# Designing a minibinder against a Clostridium Mov34/MPN/PAD-1 family protein

The target was a Mov34/MPN/PAD-1 family protein from Clostridium, possibly a single domain of it.

Target sequence: MKDVVYVDLKYRIDDINFIINKDVIIKLNEYKQKYYSDPESGGLLLGRTDIHGNTKIIDITVPLEGDIQSRFRFLRKSNKHKDILAEAKKRCLYFKGNWHTHPINIPNPSWVDIMSWRKTLKNCKPGESRYAFFIIIGIAEIRVWSGDINTKEIKEAKLI

Starting binder: MTAAEINSEELLSIMKDQASDYGDDELEELAEEAVRQMKKSGDNPNPGIVQFMINTLEEYVEDEAEEHGGSPRFKRAEELKRQLEQLLDRLRQ

A model of the two together, with the target as the first chain:
């Protein structure tokens, strides 16, 4: 039996890096939609961006009681998410985007995902960060997109 | 099957029922926007919008099957889902 070894995942967007910490990878894999009947899961990305614009995701939020989960939708409805963000801020971890799952090996964003991502970018404050990041967890792959907070352009990041 | 042949008013009504049952204000907004965009697109709506509508009706039918299977509204939802599936097949060729 082979032991599973998790490592940080690194993605490139133009001249910057986006890194998912291995502890986050382990956590995300626990929510993977392995079966078509499994509910979609999701949450927020928490991390830090250095002076060169490189972002590392260090923690995530996960579904809470009161959130809406179906095979096709995850909606953060619980009022406890605000408290989690406030506590993360005390640890110098800041909102960097969101994640959700698809029950598909190599996931693609749906029309709903694109609409949701554009709404997220519209609500971000310019000047604090250049990008928000969007992660879709598939059965076989984790794919990442960046959204430019100023231009609203959404681009897929390349795994490196 | 064409987008014009689909009863968009009834489709929206059913999708709003699904949103209301879950208290899902975002689903209601998405349903309104999806129907608006489909009507605007004429014969070639965005396949992603059509897929979203199919998914919403699928959940509605699954939720209602045990208690309300066979009701006129349930049967109408099944027919609308079938029509949207035919439309999607045409759009993807």

All structures and outcomes here were computed predictions, not measurements.

## D24L and Q37G

In the starting binder, loop residue D24 touched target I68 and formed a salt bridge with target R73, while Q37 in helix 2 grazed target W111. For binding, D24L with Q37G was predicted to be very harmful. No reliable complex emerged, perhaps partly because leucine cannot form a salt bridge.

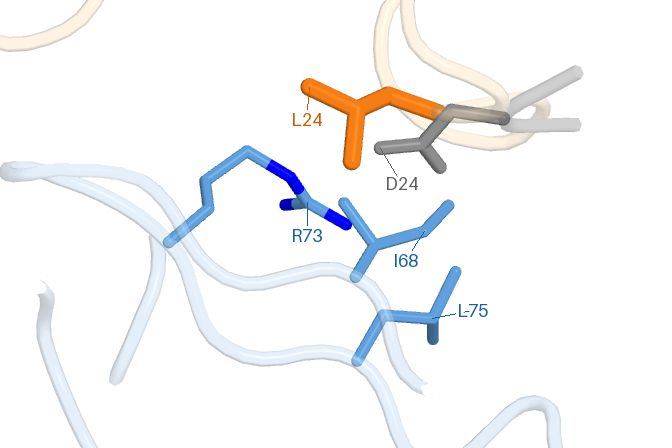
D24L overlaid on the earlier pose, with the old side chain gray, the new one orange, and target I68, R73 and L75 blue. These views use one predicted model apiece and draw its polar contacts as dashes; some don't hold up in repeat predictions, and the text doesn't count them.

## Q37Y and N55F

Binder Q37 skimmed target W111, and N55 in helix 3 rested on target F72. With Q37Y and N55F, predicted engagement faded sharply. The binder's placement became uncertain, and either new ring may have been too bulky.

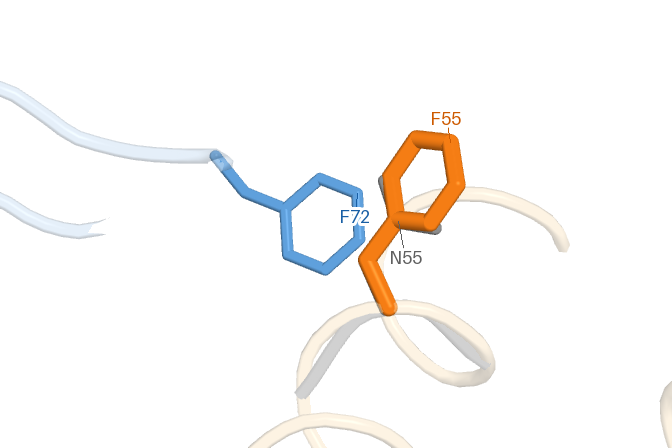
N55F overlaid on the earlier pose beside target F72.

## F52Q and E59D

In helix 3, F52 lay against target W111 and V112, while E59 hydrogen-bonded to target S70 and touched target F72. Modelling F52Q with E59D suggested far poorer binding, with no dependable pose. Losing an aromatic ring from a hydrophobic patch was a plausible cause, though the shorter acid could also have mattered.

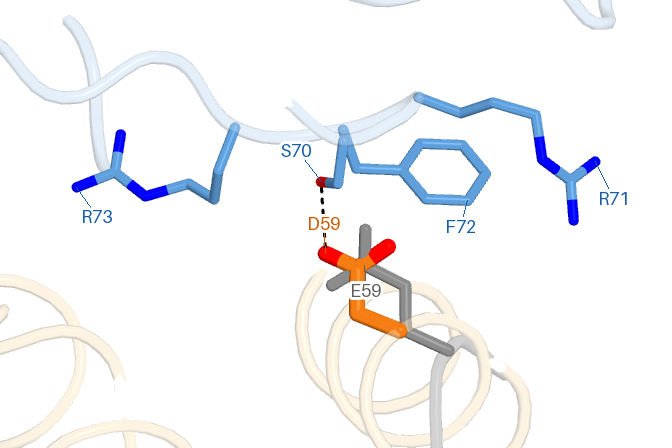
E59D with target S70, R71, F72 and R73.

## L27F, E29K and E33D

Along helix 2, L27 touched target R73, E29 grazed target K119, and E33 leaned on target W111. These replacements rendered the binder much less potent in the prediction, leaving no credible complex. Repulsion between the new lysine and target K119 was one possibility among several.

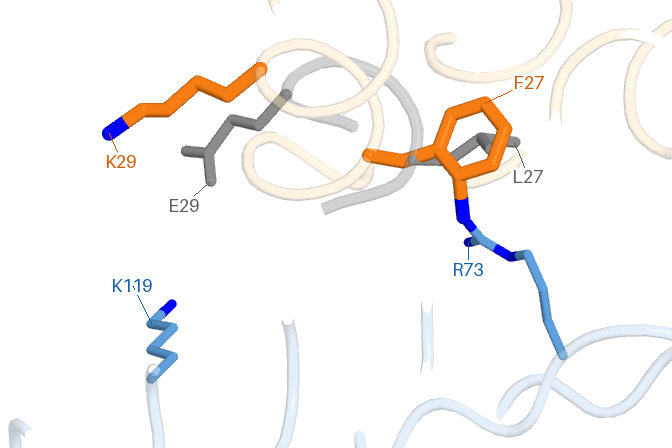
L27F and E29K with target R73 and K119.

## D24R and E26K

Binder D24 and E26, the latter in helix 2, both formed salt bridges with target R73, and E26 also paired with target K119. With D24R and E26K, predicted binding suffered badly. No trustworthy pose remained, probably because positive charges now faced a positive surface.

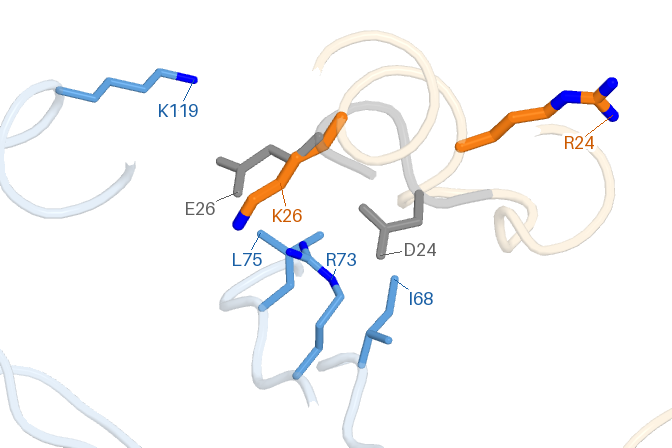
D24R and E26K overlaid on the earlier pose near target I68, R73, L75 and K119.

## Q37E, N55D and K75R

Binder Q37 brushed target W111 and N55 touched target F72, while K75 in helix 4 had no lasting target contact. For binding, the three replacements were predicted to be inconsequential. D55, similar in shape to asparagine, still met target F72. Binder E26 lost its bridge to target R73 without evident net cost.

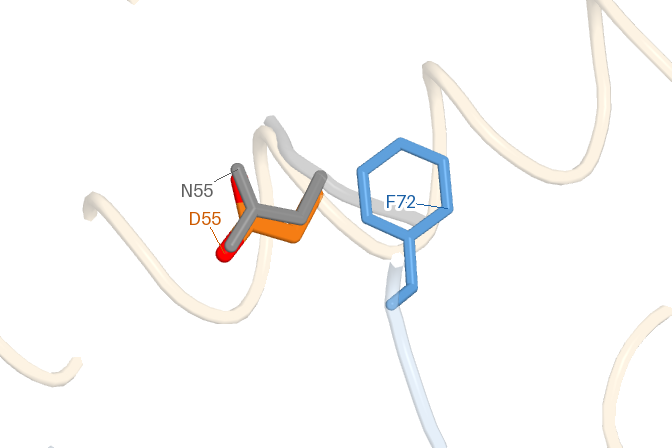
N55D beside target F72.

## E26Q and E59Q

Binder E26 bridged to target R73 and K119, and E59 hydrogen-bonded to target S70. With E26Q and E59Q, predicted engagement remained about steady. Both glutamines made only glancing contacts, suggesting that those polar bonds contributed little overall.

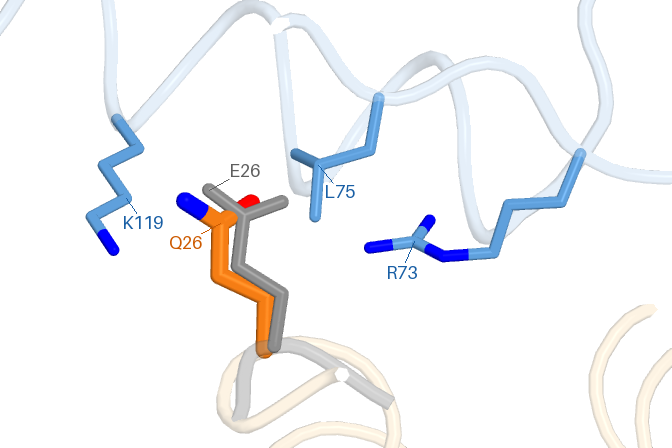
E26Q with target R73, L75 and K119.

## A34I, I49R and E58D

A34 in helix 2 and I49 in helix 3 touched target W111, while E58 in helix 3 paired with target R71 and met target F72. Modelling this candidate suggested much poorer binding. It had no reliable pose, possibly because larger side chains crowded the tryptophan.

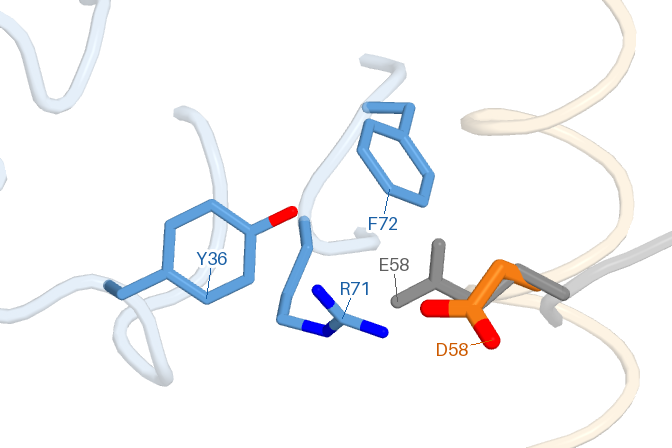
E58D overlaid on the earlier pose near target Y36, R71 and F72.

## D24L, L27N and E33A

Binder D24 and L27 contacted target R73, and E33 lay against target W111. The replacements rendered the binder far less potent in the prediction. Its placement was unresolved, perhaps because support was removed from two patches at once.

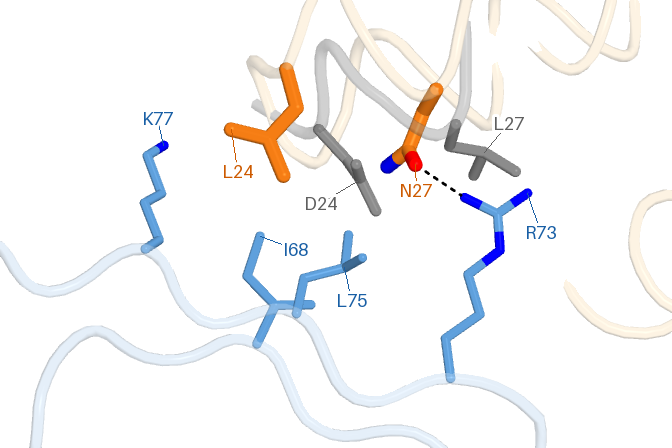
D24L and L27N with target I68, R73, L75 and K77.

## N55Y and E59H

Binder N55 and E59 both touched target F72, with E59 also bonding to target S70. With N55Y and E59H, predicted binding suffered. Both rings reached target F72, but the hydrogen bond vanished, as did binder E26's bridge to target K119. Similar losses had been tolerated with glutamines, so awkward ring fit may have mattered more.

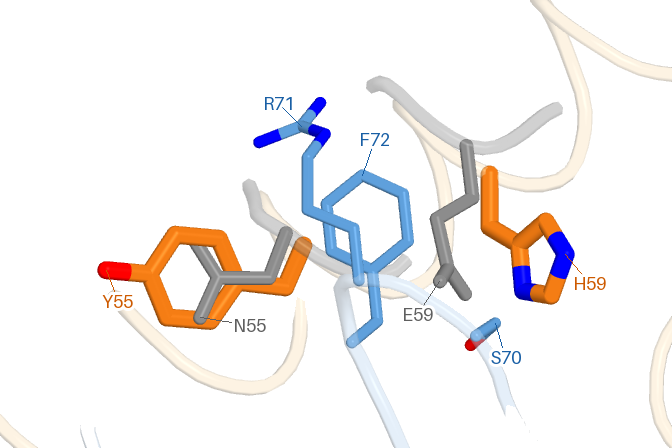
N55Y and E59H with target S70, R71 and F72.

## G48D, I49V and N55D

In helix 3, G48 grazed target W111, I49 pressed against it, and N55 met target F72. For binding, this combination was predicted to be harmful, so the starting binder remained the current lead. All three new side chains touched the same partners, but burying D48's charge against tryptophan may have been costly.

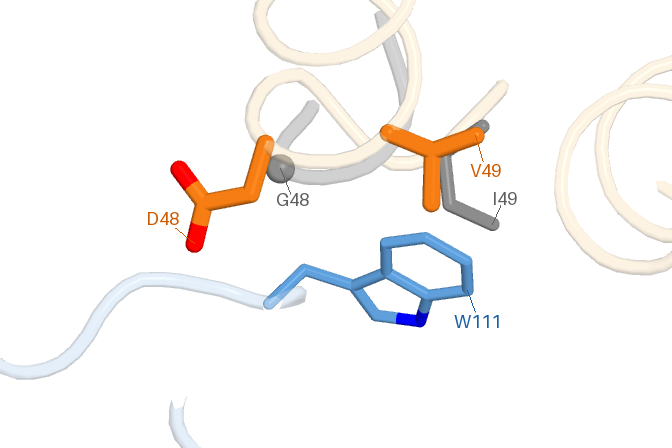
G48D and I49V beside target W111.

## Y22R, I49V and E58M

Y22 in helix 1 brushed target I68 and K77, I49 touched target W111, and E58 bridged to target R71. With Y22R, I49V and E58M, predicted engagement intensified, and this candidate became the current lead.

R22 hydrogen-bonded to target S70, V49 stayed against target W111, and M58 kept contact with target F72 without the salt bridge. Binder Q37 also settled against target W111 and hydrogen-bonded to it. The new bonds and methionine's suitability for an aromatic neighbour may have helped, but no replacement was tested alone.

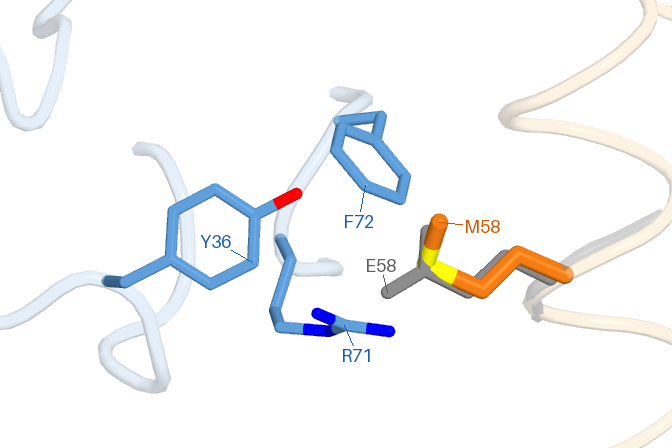
E58M with target Y36, R71 and F72.

## A34G and M38F

In helix 2 of the new lead, A34 touched target W111, and M38 had no persistent target contact. Modelling A34G with M38F suggested better binding, and both were carried forward. G34 only skimmed the tryptophan and F38 made no stable target contact, so the contacts did not explain the gain.

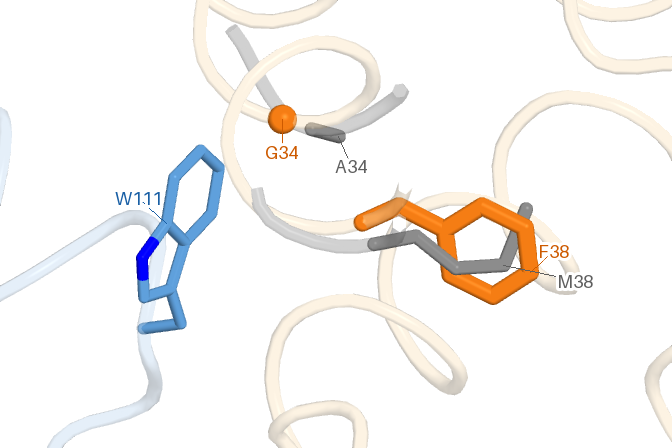
A34G and M38F with target W111.

## E10D and K40A

Neither E10 in helix 1 nor K40 in helix 2 consistently touched the target. E10D with K40A rendered the binder neither more nor less potent in the prediction, and the current lead stood. Both positions remained outside the interface, which probably explained their tolerance.

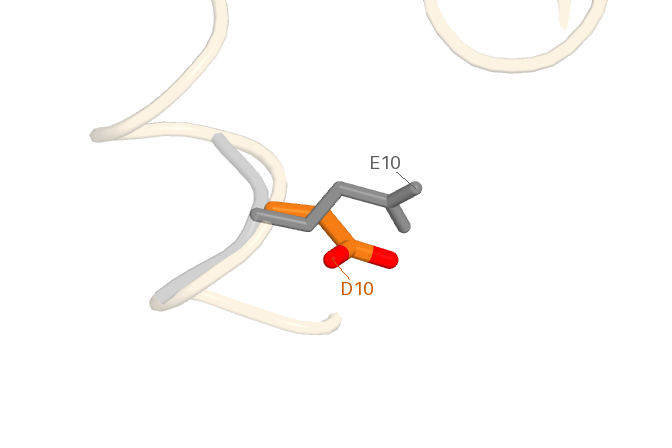
E10D, with no target residue close enough to draw.

## L27E and G34V

In the current lead, L27 lightly touched target R73, as G34 did target W111. With L27E and G34V, predicted binding suffered severely, and no convincing complex formed. Valine may have crowded the tryptophan, or position 27 may have needed leucine's shape and hydrophobicity.

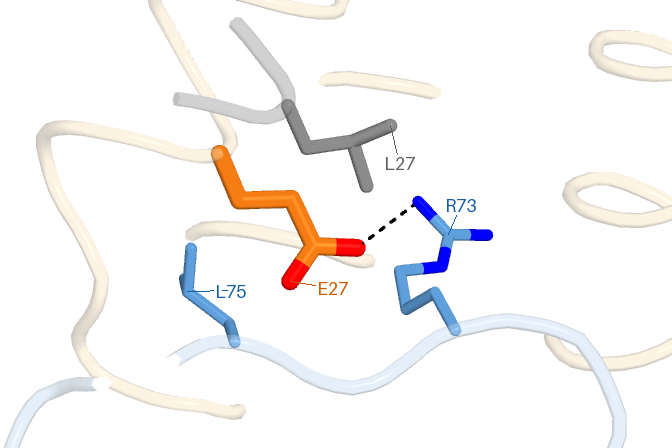
L27E with target R73 and L75.

## L27D and E33Q

Binder L27 grazed target R73, and E33 rested on target W111. For binding, L27D with E33Q was predicted to be very harmful, leaving the pose uncertain. An acid near arginine looks attractive, but leucine may have supported the binder's own packing. E33Q could also have contributed.

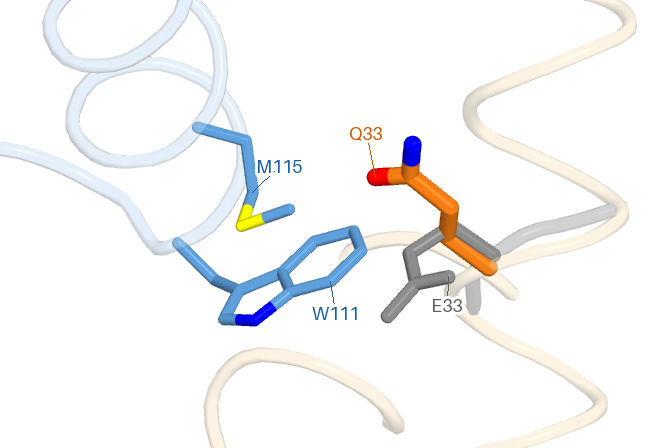
E33Q with target W111 and M115.

## A65R and Q86M

A65 in helix 3 and Q86 in helix 4 lacked lasting target contacts. With A65R and Q86M, predicted engagement remained about steady, and neither was kept. The new side chains also stayed off the target, a likely reason for the indifference.

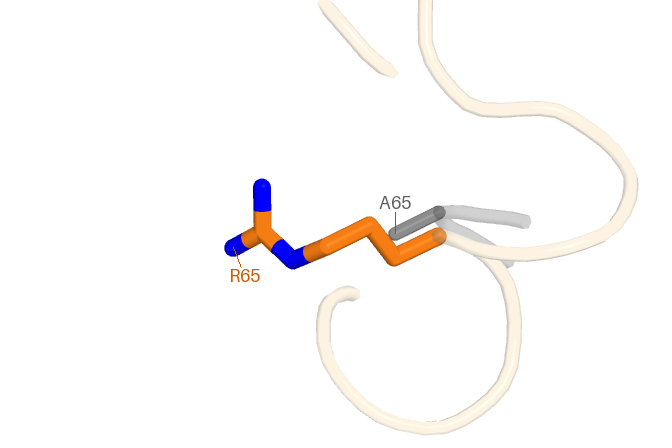
A65R, with no target residue near enough to show.

## G34Y, Q37I and N55M

Binder G34 skimmed target W111, Q37 hydrogen-bonded to it, and N55 touched target F72. Modelling these replacements suggested far poorer binding than the current lead's, with no reliable pose. Tyrosine may have crowded the tryptophan, and isoleucine's side chain could not supply the hydrogen bond.

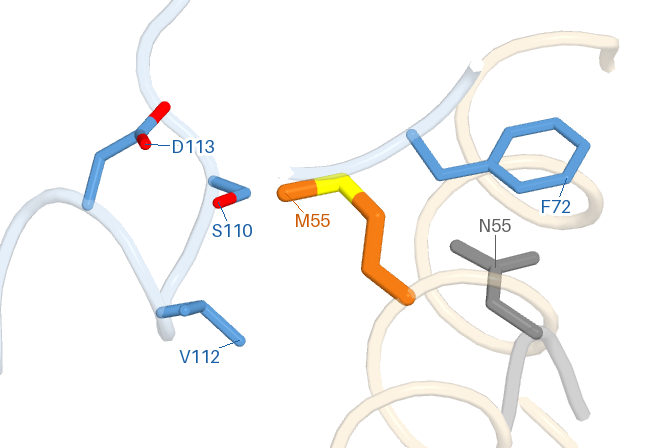
N55M with target F72, S110, V112 and D113.

## What this target wants from a binder

The best design carried Y22R, A34G, M38F, I49V and E58M. Its interface was modelled with confidence, and its predicted binding was far better than the starting binder's.

Final binder: MTAAEINSEELLSIMKDQASDRGDDELEELAEEGVRQFKKSGDNPNPGVVQFMINTLMEYVEDEAEEHGGSPRFKRAEELKRQLEQLLDRLRQ

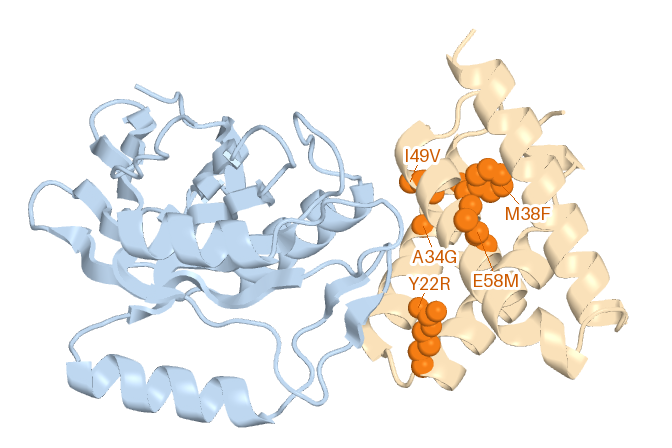
The final complex, with the target pale blue, the binder pale orange, and side chains differing from the start as orange spheres.

Around target W111, V112 and M115, the predictions favored a hydrophobic surface of binder L30, V49 and F52, edged by E33 and a hydrogen-bonding Q37. They also favored a very small residue at binder position 34. Every candidate with valine, isoleucine or tyrosine there fared far worse, though each carried other replacements.

Around target F72, the predictions favored compact asparagine or aspartate at binder position 55, with flexible M58 and E59 alongside. Binder R22 and E59 hydrogen-bonded to target S70, and binder E62 paired with target R71.

At the basic patch, they favored acids: binder D24 faced target R73, and binder E26 and E29 faced target K119. The backbone of binder G23 added a hydrogen bond to target K77. Neutral glutamines were tolerated together at binder positions 26 and 59.

Judging from combined replacements, the predictions disfavored positive charge at binder positions 24, 26 and 29, charge at 48 or 49, bulk at 34 or 55, and the loss of binder L27, E33 or F52.